Q: The target is a GNAT family N-acetyltransferase from the Parcubacteria group, possibly a single domain of it: MEEKMTVQVSRFTTQTLRISSWREGCEVGHAYLYIMTNDLHDAPFGLVEDVFVEDQYRNQGVGHELMIKLMSLSKQAGVYKLIATSRDDGTRQSVHDWYERLGFKKYGVEFRIDIK

The starting design is a 73-residue minibinder: GKEVEFELTVTLKDKNGNKVEKTVTVTVDENATFEEIAEAAKAAFSKLEGIDLESVYTAVFKAIMKIYDALNQ

Folding the sequences together gives this model.
């Protein structure tokens, strides 16, 4: 008798939103919001990635502008939590402090494996 | 719709780095969209002088969230 292992896959749709800030016809910053859904939750969750502001526009509220829009979109999508990630290698403390000032809490750790 | 007035007392940082408390009033329609709340909050906080800009931007963000949540309870 041959033993058989059964693994099934179900697929769900997610959305990726690219949010950009512009000055005088040039993009000066962006952020990505992923709206993640599955069948275990009545509401999606949001993931914030790649928040970027051009160096010459830093400290002028561009990051706050992006996050205000990102939060508006998150509320419209009905997310129950919002996760922001940032590297923990000692080079991103100002970003971590900024997220905390906005009300994010340090909650857990990120584990990464590179797929080749 | 009816206008609702929010009086917010916030702790900010002046340009010397010292903490300062300010009271800011934001008035919006009870059915204001998130974007309308954001514009009203920005306008109200823009009147403050001598305050560190990052501190103002952070306070505006928090004010928008507080007002939006209060109107959508």
């Amino acid at each position: 008798m041959e033993e058989k292992m059964t693994v099934q896959v179900s697929r769900f749709t997610t959305q990726t939103l690219r949010i950009s800030s512009w000055r005088e016809g040039c993009e000066v910053g962006h952020a990505y919001l992923y709206i993640m859904t599955n069948d275990l939750h009545d509401a999606p969750f949001g993931l914030v990635e790649d928040v970027f502001v051009e160096d010459q526009y830093r400290n002028q509220g561009v990051g706050h502008e992006l996050m205000i829009k990102l939060m508006s979109l998150s509320k419209q999508a009905g997310v129950y939590k919002l996760i922001a990630t940032s590297r923990d290698d000692g080079t991103r403390q100002s970003v971590h402090d900024w997220y905390e000032r906005l009300g994010f809490k340090k909650y857990g750790v990120e584990f990464r494996i590179d797929i080749k | 719709g009816k206008e609702v007035e929010f009086e917010l007392t916030v702790t900010l940082k002046d340009k010397n780095g010292n903490k300062v408390e300010k009271t800011v009033t934001v008035t919006v329609d009870e059915n204001a969209t998130f974007e309308e709340i954001a514009e009203a909050a920005k306008a109200a906080f823009s009147k403050l002088e001598g305050i560190d800009l990052e501190s103002v931007y952070t306070a505006v963000f928090k004010a928008i969230m507080k007002i939006y949540d209060a109107l959508n309870q």

Where does it sit on the target?

A: Two binder helices lie against a mostly helical site. The target offers a hydrophobic patch of Met67, Ile68, Met71 and Leu102, bordered by His64, Ser72, a loop from Asn59 to Gly61, and the positively charged Lys69, Lys75 and Arg101. All structures and binding effects here are computed, not measured.

Q: The binder's Phe34, in its first helix, rests against target Ile68, Met71, Ser72 and Lys75. Would the Phe34Asn variant outcompete the starting design, our first parent sequence?

A: No, it is predicted to lose by a wide margin, and no reliable pose emerges. A small polar amide probably cannot replace an aromatic ring over this largely nonpolar surface.

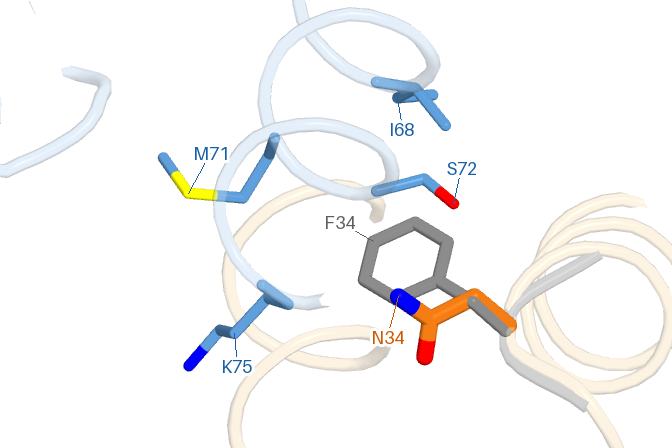
Phe34Asn overlaid on the parent pose, with the old side chain gray, the new one orange, and target Ile68, Met71, Ser72 and Lys75 blue. In every panel, a dashed line is a polar contact in that particular model; the text counts only contacts that most of the models share.

Q: Phe34Asp+Glu54Leu replaces that ring along with a second-helix glutamate that touches target His64 and forms a salt bridge with Arg101. True or false: it no longer binds as well as the parent sequence.

A: True, it is predicted to bind far less well, and its placement is uncertain. Burying a charge at position 34 could be costly, though the two edits cannot be judged separately.

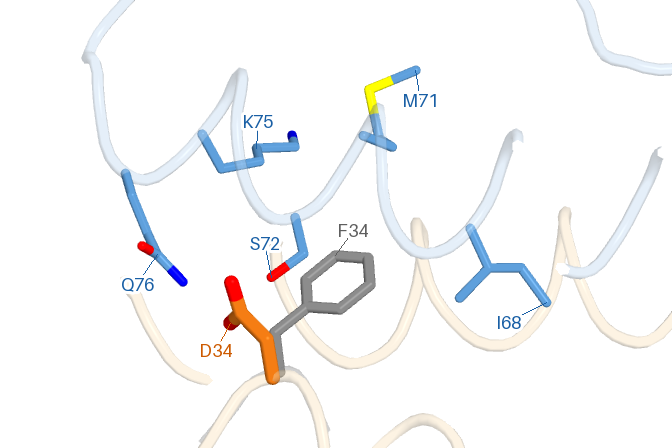
Phe34Asp overlaid on the parent pose, near target Ile68, Met71, Ser72 and Lys75.

Q: Binder Glu35 pairs with target Lys69 and hydrogen-bonds to Ser72. Binder Tyr57 hydrogen-bonds to the backbone of target Gln60 and lies against Gln60, Gly61 and His64. Does Glu35Trp+Tyr57Trp disrupt association?

A: Yes, modelled association is severely disrupted, leaving no dependable contacts to read. Losing both the charge and the hydroxyl, while adding two bulky rings, may be responsible.

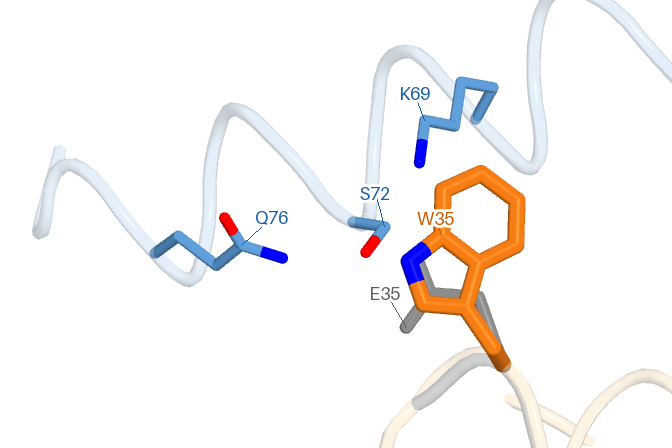
Glu35Trp overlaid on the parent pose, near target Lys69, Ser72 and Gln76.

Q: Lys42Ile+Glu54Tyr changes a first-helix lysine that grazes target Ile68, and the glutamate paired with target Arg101. Is it tighter or looser than the parent sequence?

A: Looser, by prediction. Ile42 makes no lasting contact, and Tyr54 touches target Asn59. Binder Phe61 loses target Met71, and binder Asp69 loses its salt bridge to target Lys75, which binder Met65 now touches. The lost charge pairs may contribute.

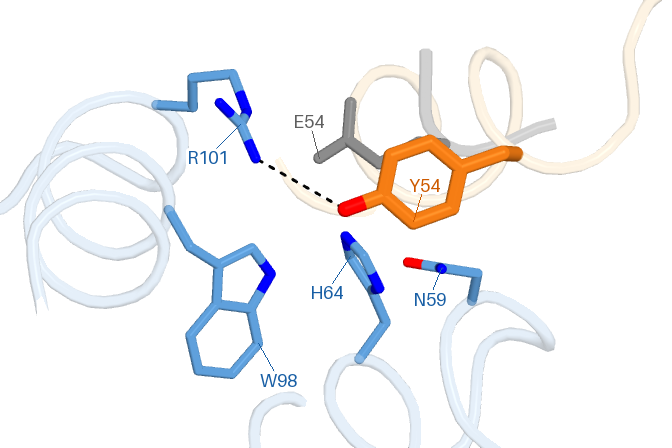
Glu54Tyr with target Asn59, His64, Trp98 and Arg101.

Q: Phe34Leu+Asp69Ile alters the ring over target Ile68 and Met71, and the second-helix aspartate paired with target Lys75. Would it outcompete the parent sequence?

A: No, it is expected to lose heavily, with no well-defined docking. Leucine may cover too little of the ring's footprint, but removing the aspartate could also matter.

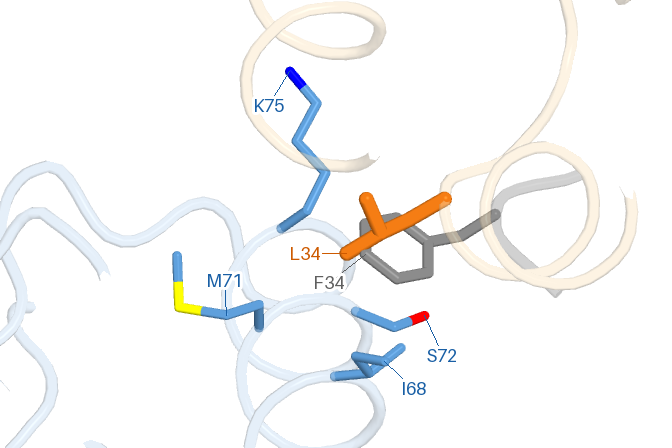
Phe34Leu with target Ile68, Met71, Ser72 and Lys75.

Q: Binder Tyr68, late in the second helix, leans on target Lys75. True or false: with Tyr68Trp, binding falls short of the parent sequence.

A: True, predicted binding is weaker. Trp68 still meets Lys75, but binder Phe61 loses target Met71. The larger ring might shift the helix, although the contacts give no clear explanation.

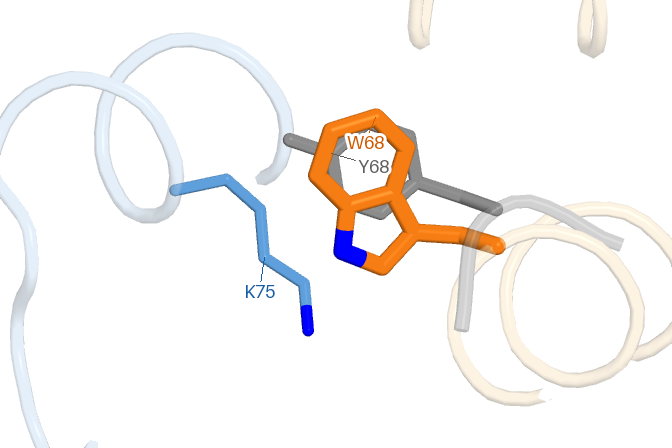
Tyr68Trp with target Lys75.

Q: Binder Thr58, in the second helix, hydrogen-bonds to target His64 and touches Arg101. Does Thr58Asp disrupt association?

A: No, association is predicted to improve, and this variant becomes the parent sequence. Asp58 keeps both contacts and adds a salt bridge to Arg101, while binder Glu54 gives up its own and touches target Asn59. Binder Lys62 now reaches Arg101, and binder Met65 reaches target Lys75. Binder Phe61 and Asp69 lose their links to target Met71 and Lys75, respectively. The likely benefit is one short carboxylate serving both the histidine and the arginine.

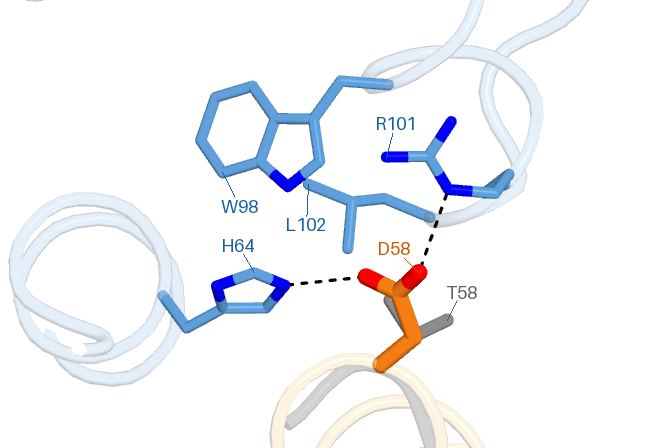
Thr58Asp with target His64, Trp98, Arg101 and Leu102.

Q: Binder Tyr57 bonds to the target's loop backbone, and binder Phe61 sits on target Met67, Ile68 and Leu102. Is Tyr57Phe+Phe61Leu tighter or looser than the new parent sequence?

A: Much looser in the prediction, with no trustworthy pose. It removes a hydrogen-bonding hydroxyl and shrinks a central hydrophobic side chain, and either could hurt.

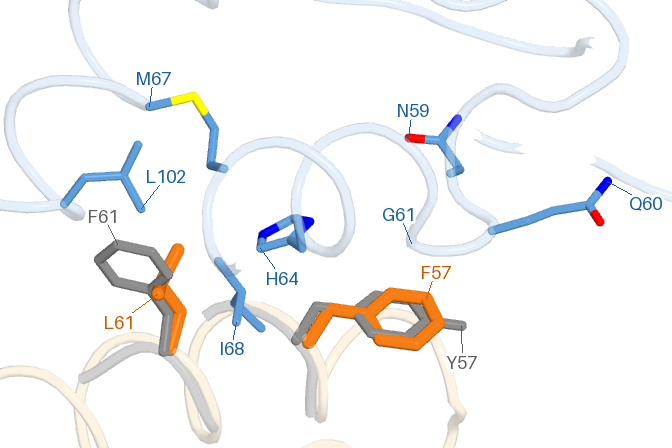
Tyr57Phe+Phe61Leu with target Gln60, Gly61, His64, Met67, Ile68 and Leu102.

Q: Glu54Lys+Phe61Ile changes the glutamate now beside target Asn59 and that same central ring. Would it outcompete the parent sequence?

A: No, it is predicted to fall far behind, and no convincing complex forms. Branched isoleucine may fit the patch poorly, and lysine may be unwelcome near target Arg101.

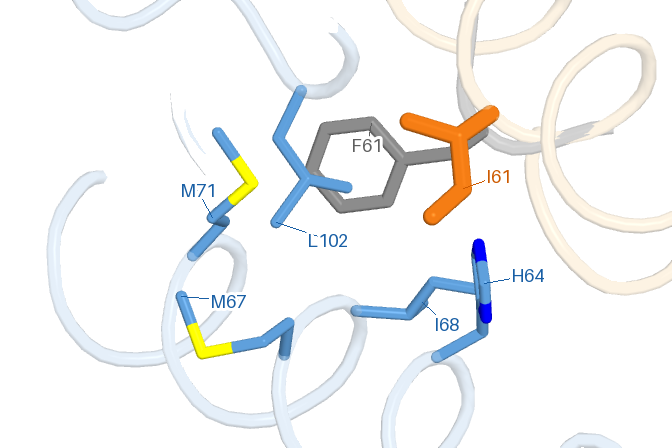
Phe61Ile with target His64, Met67, Ile68, Met71 and Leu102.

Q: Glu54Asp+Phe61Gln edits the same two contacts, with the target's loop and its hydrophobic patch. True or false: it binds less well than the parent sequence.

A: True, computed binding is far weaker, and the arrangement is unresolved. Since position 54 keeps its charge, the polar glutamine is the likelier cause, though it is not tested alone.

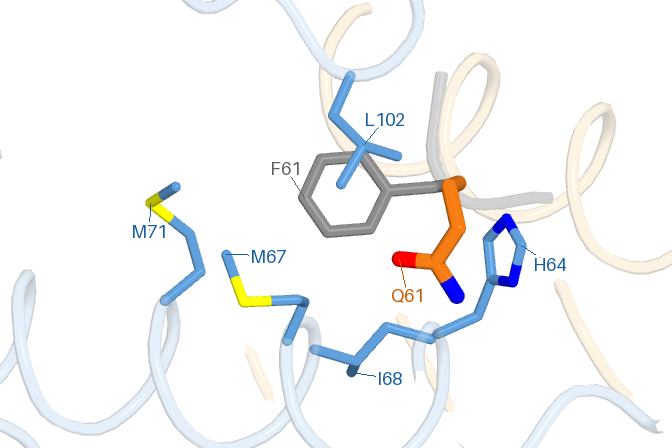
Phe61Gln overlaid on the parent pose, near target Met67, Ile68, Met71 and Leu102.

Q: Binder Asp58 holds target His64 by a hydrogen bond and Arg101 by a salt bridge. Does Asp58Leu disrupt association?

A: Yes, strongly, according to the prediction. Leu58 still touches Arg101, but both polar links vanish, as does binder Lys62's contact with that arginine. Leucine has a roughly similar shape, which suggests that the carboxylate's chemistry is what counts.

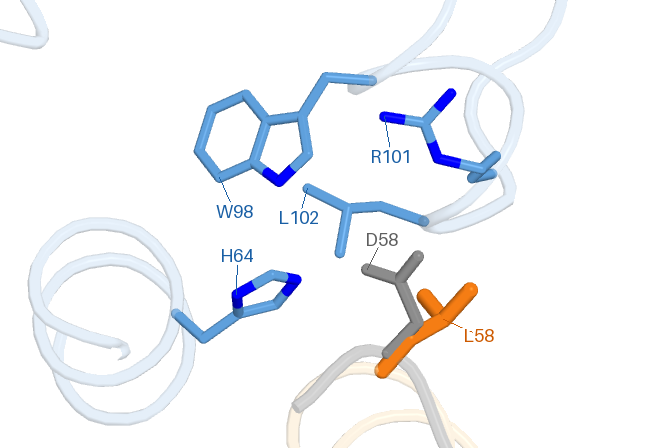
Asp58Leu with target His64, Trp98, Arg101 and Leu102.

Q: Binder Phe61 covers the hydrophobic patch, and Met65, one turn along, touches target Met71 and Lys75. Is Phe61Asn+Met65Gln tighter or looser than the parent sequence?

A: Far looser, as modelled, without a settled binding mode. Two amides probably strip this helix face of much of the nonpolar surface it buries.

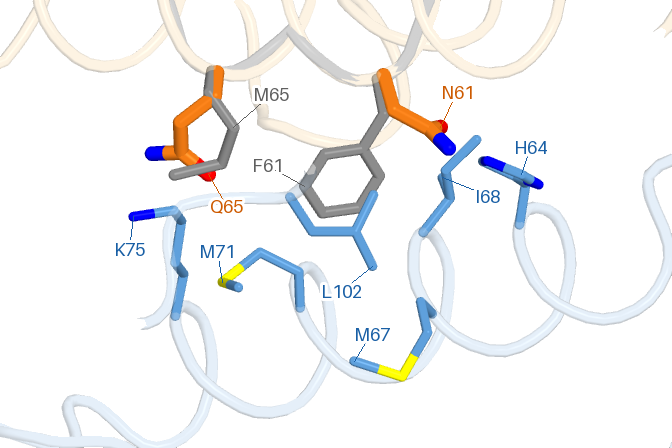
Phe61Asn+Met65Gln overlaid on the parent pose, near target Met67, Ile68, Met71, Lys75 and Leu102.

Q: In the binder's first helix, Glu35 engages target Lys69 and Ser72, while Ala38 only brushes target Ile68. Would Glu35Arg+Ala38Gly outcompete the parent sequence?

A: No, a large loss is predicted, and the binder cannot be placed reliably. Arginine may repel Lys69, and glycine may destabilize the helix.

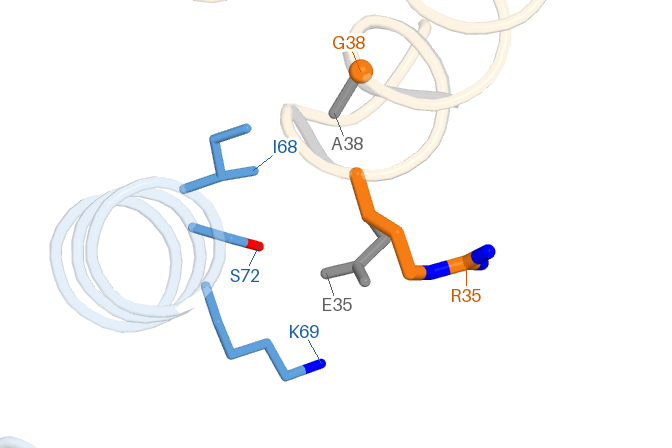
Glu35Arg+Ala38Gly overlaid on the parent pose, near target Ile68, Lys69 and Ser72.

Q: Glu35Asp+Ile51Leu changes that partner of target Lys69 and Ser72, plus a binder loop residue with no regular target contact. True or false: it no longer binds as well as the parent sequence.

A: False; it is predicted to bind better, and both edits join Thr58Asp in the parent sequence. Asp35 keeps the salt bridge and hydrogen bond, Leu51 stays off the interface, and binder Glu54 leaves target Asn59. These contacts do not explain the gain. A shorter, less flexible acid or a better-packed loop might help, but neither edit is isolated.

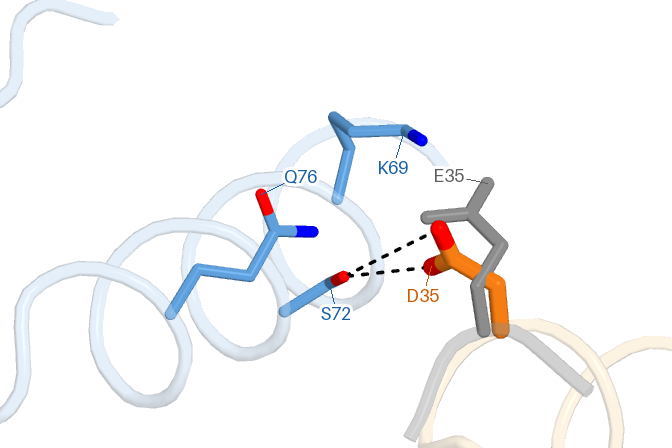
Glu35Asp with target Lys69, Ser72 and Gln76.

Q: Binder Asp58 links target His64 and Arg101, and binder Lys62 lies against that arginine. Does Asp58His+Lys62Glu disrupt association?

A: Yes, predicted association drops sharply. His58 hydrogen-bonds to His64 and touches both target residues, but makes no salt bridge, and Glu62 hardly reaches Arg101. Binder Leu53 and Glu54 pick up target Gln60 and Asn59, respectively, while binder Met65 loses target Lys75. An acid at 62 apparently cannot stand in for one at 58.

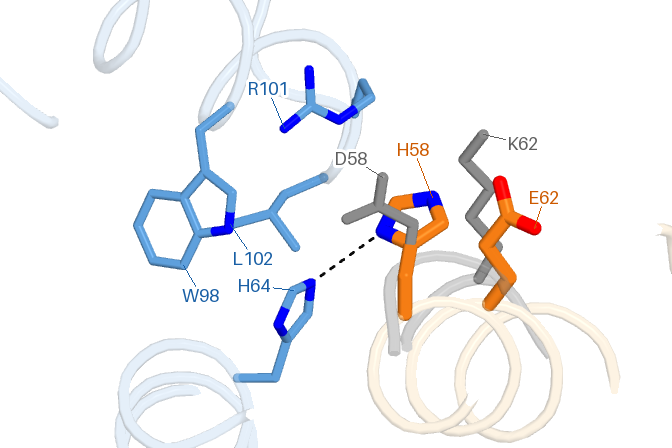
Asp58His+Lys62Glu with target His64, Trp98, Arg101 and Leu102.

Q: What about Phe61Leu alone, replacing the ring on target Met67, Ile68 and Leu102? Is it tighter or looser than the parent sequence?

A: Much looser, by prediction, although Leu61 touches the same residues. Binder Asp58 gains a hydrogen bond to target Trp98 but loses its close packing against Arg101. At target Lys75, binder Asp69 regains its salt bridge and binder Met65 loses contact. Leucine presumably reaches the patch without filling it as the broad ring does.

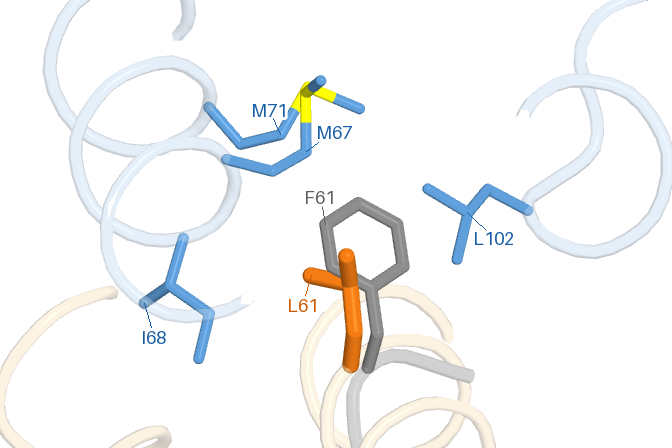
Phe61Leu with target Met67, Ile68, Met71 and Leu102.

Q: Binder Asp35 pairs with target Lys69 and hydrogen-bonds to Ser72. Would Asp35Lys outcompete the parent sequence?

A: No, it is expected to lose badly, and no credible pose remains. Reversing the charge probably turns attraction to Lys69 into repulsion.

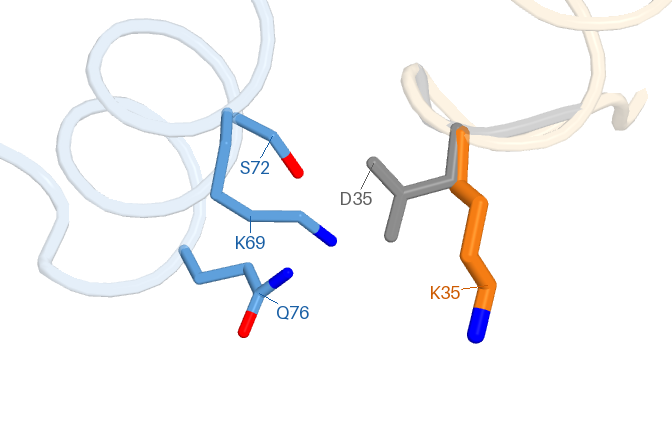
Asp35Lys overlaid on the parent pose, near target Lys69, Ser72 and Gln76.

Q: Which design comes out best overall?

A: Glu35Asp+Ile51Leu+Thr58Asp, which has a confidently modelled interface and is predicted to bind far better than the start. Its sequence is: GKEVEFELTVTLKDKNGNKVEKTVTVTVDENATFDEIAEAAKAAFSKLEGLDLESVYDAVFKAIMKIYDALNQ

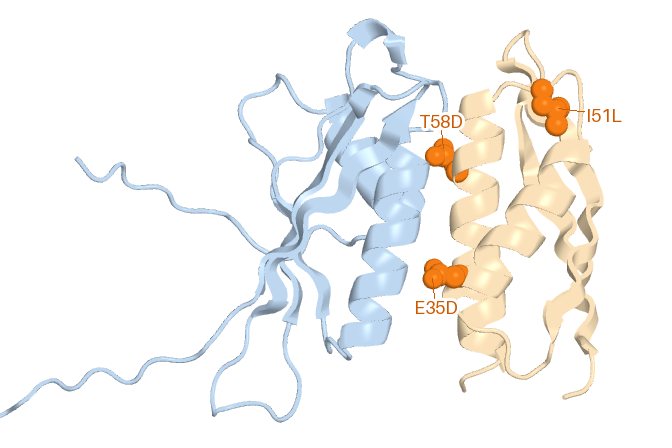
The whole final complex, with the target pale blue, the binder pale orange, and side chains that differ from the start as orange spheres.

Q: What does this target want from a binder?

A: The predictions favor an aromatic center flanked by acids. Binder Phe34 and Phe61 cover the hydrophobic patch, supported by Ile64 on target Ile68 and Met65 on target Met71 and Lys75. Aspartate is favored at binder position 58, facing target His64 and Arg101, and an acid at 35, facing target Lys69 and Ser72, though aspartate's advantage there is seen only together with Leu51. At the edges, binder Tyr68 is preferred to tryptophan, and binder Tyr57 bonds to the target's loop, although it is never edited alone.

The predictions argue against smaller or polar replacements for either phenylalanine, positive charge at 35, and loss of the carboxylate at 58. At 61, even a leucine that keeps the same neighbors is expected to be a poor substitute for the ring.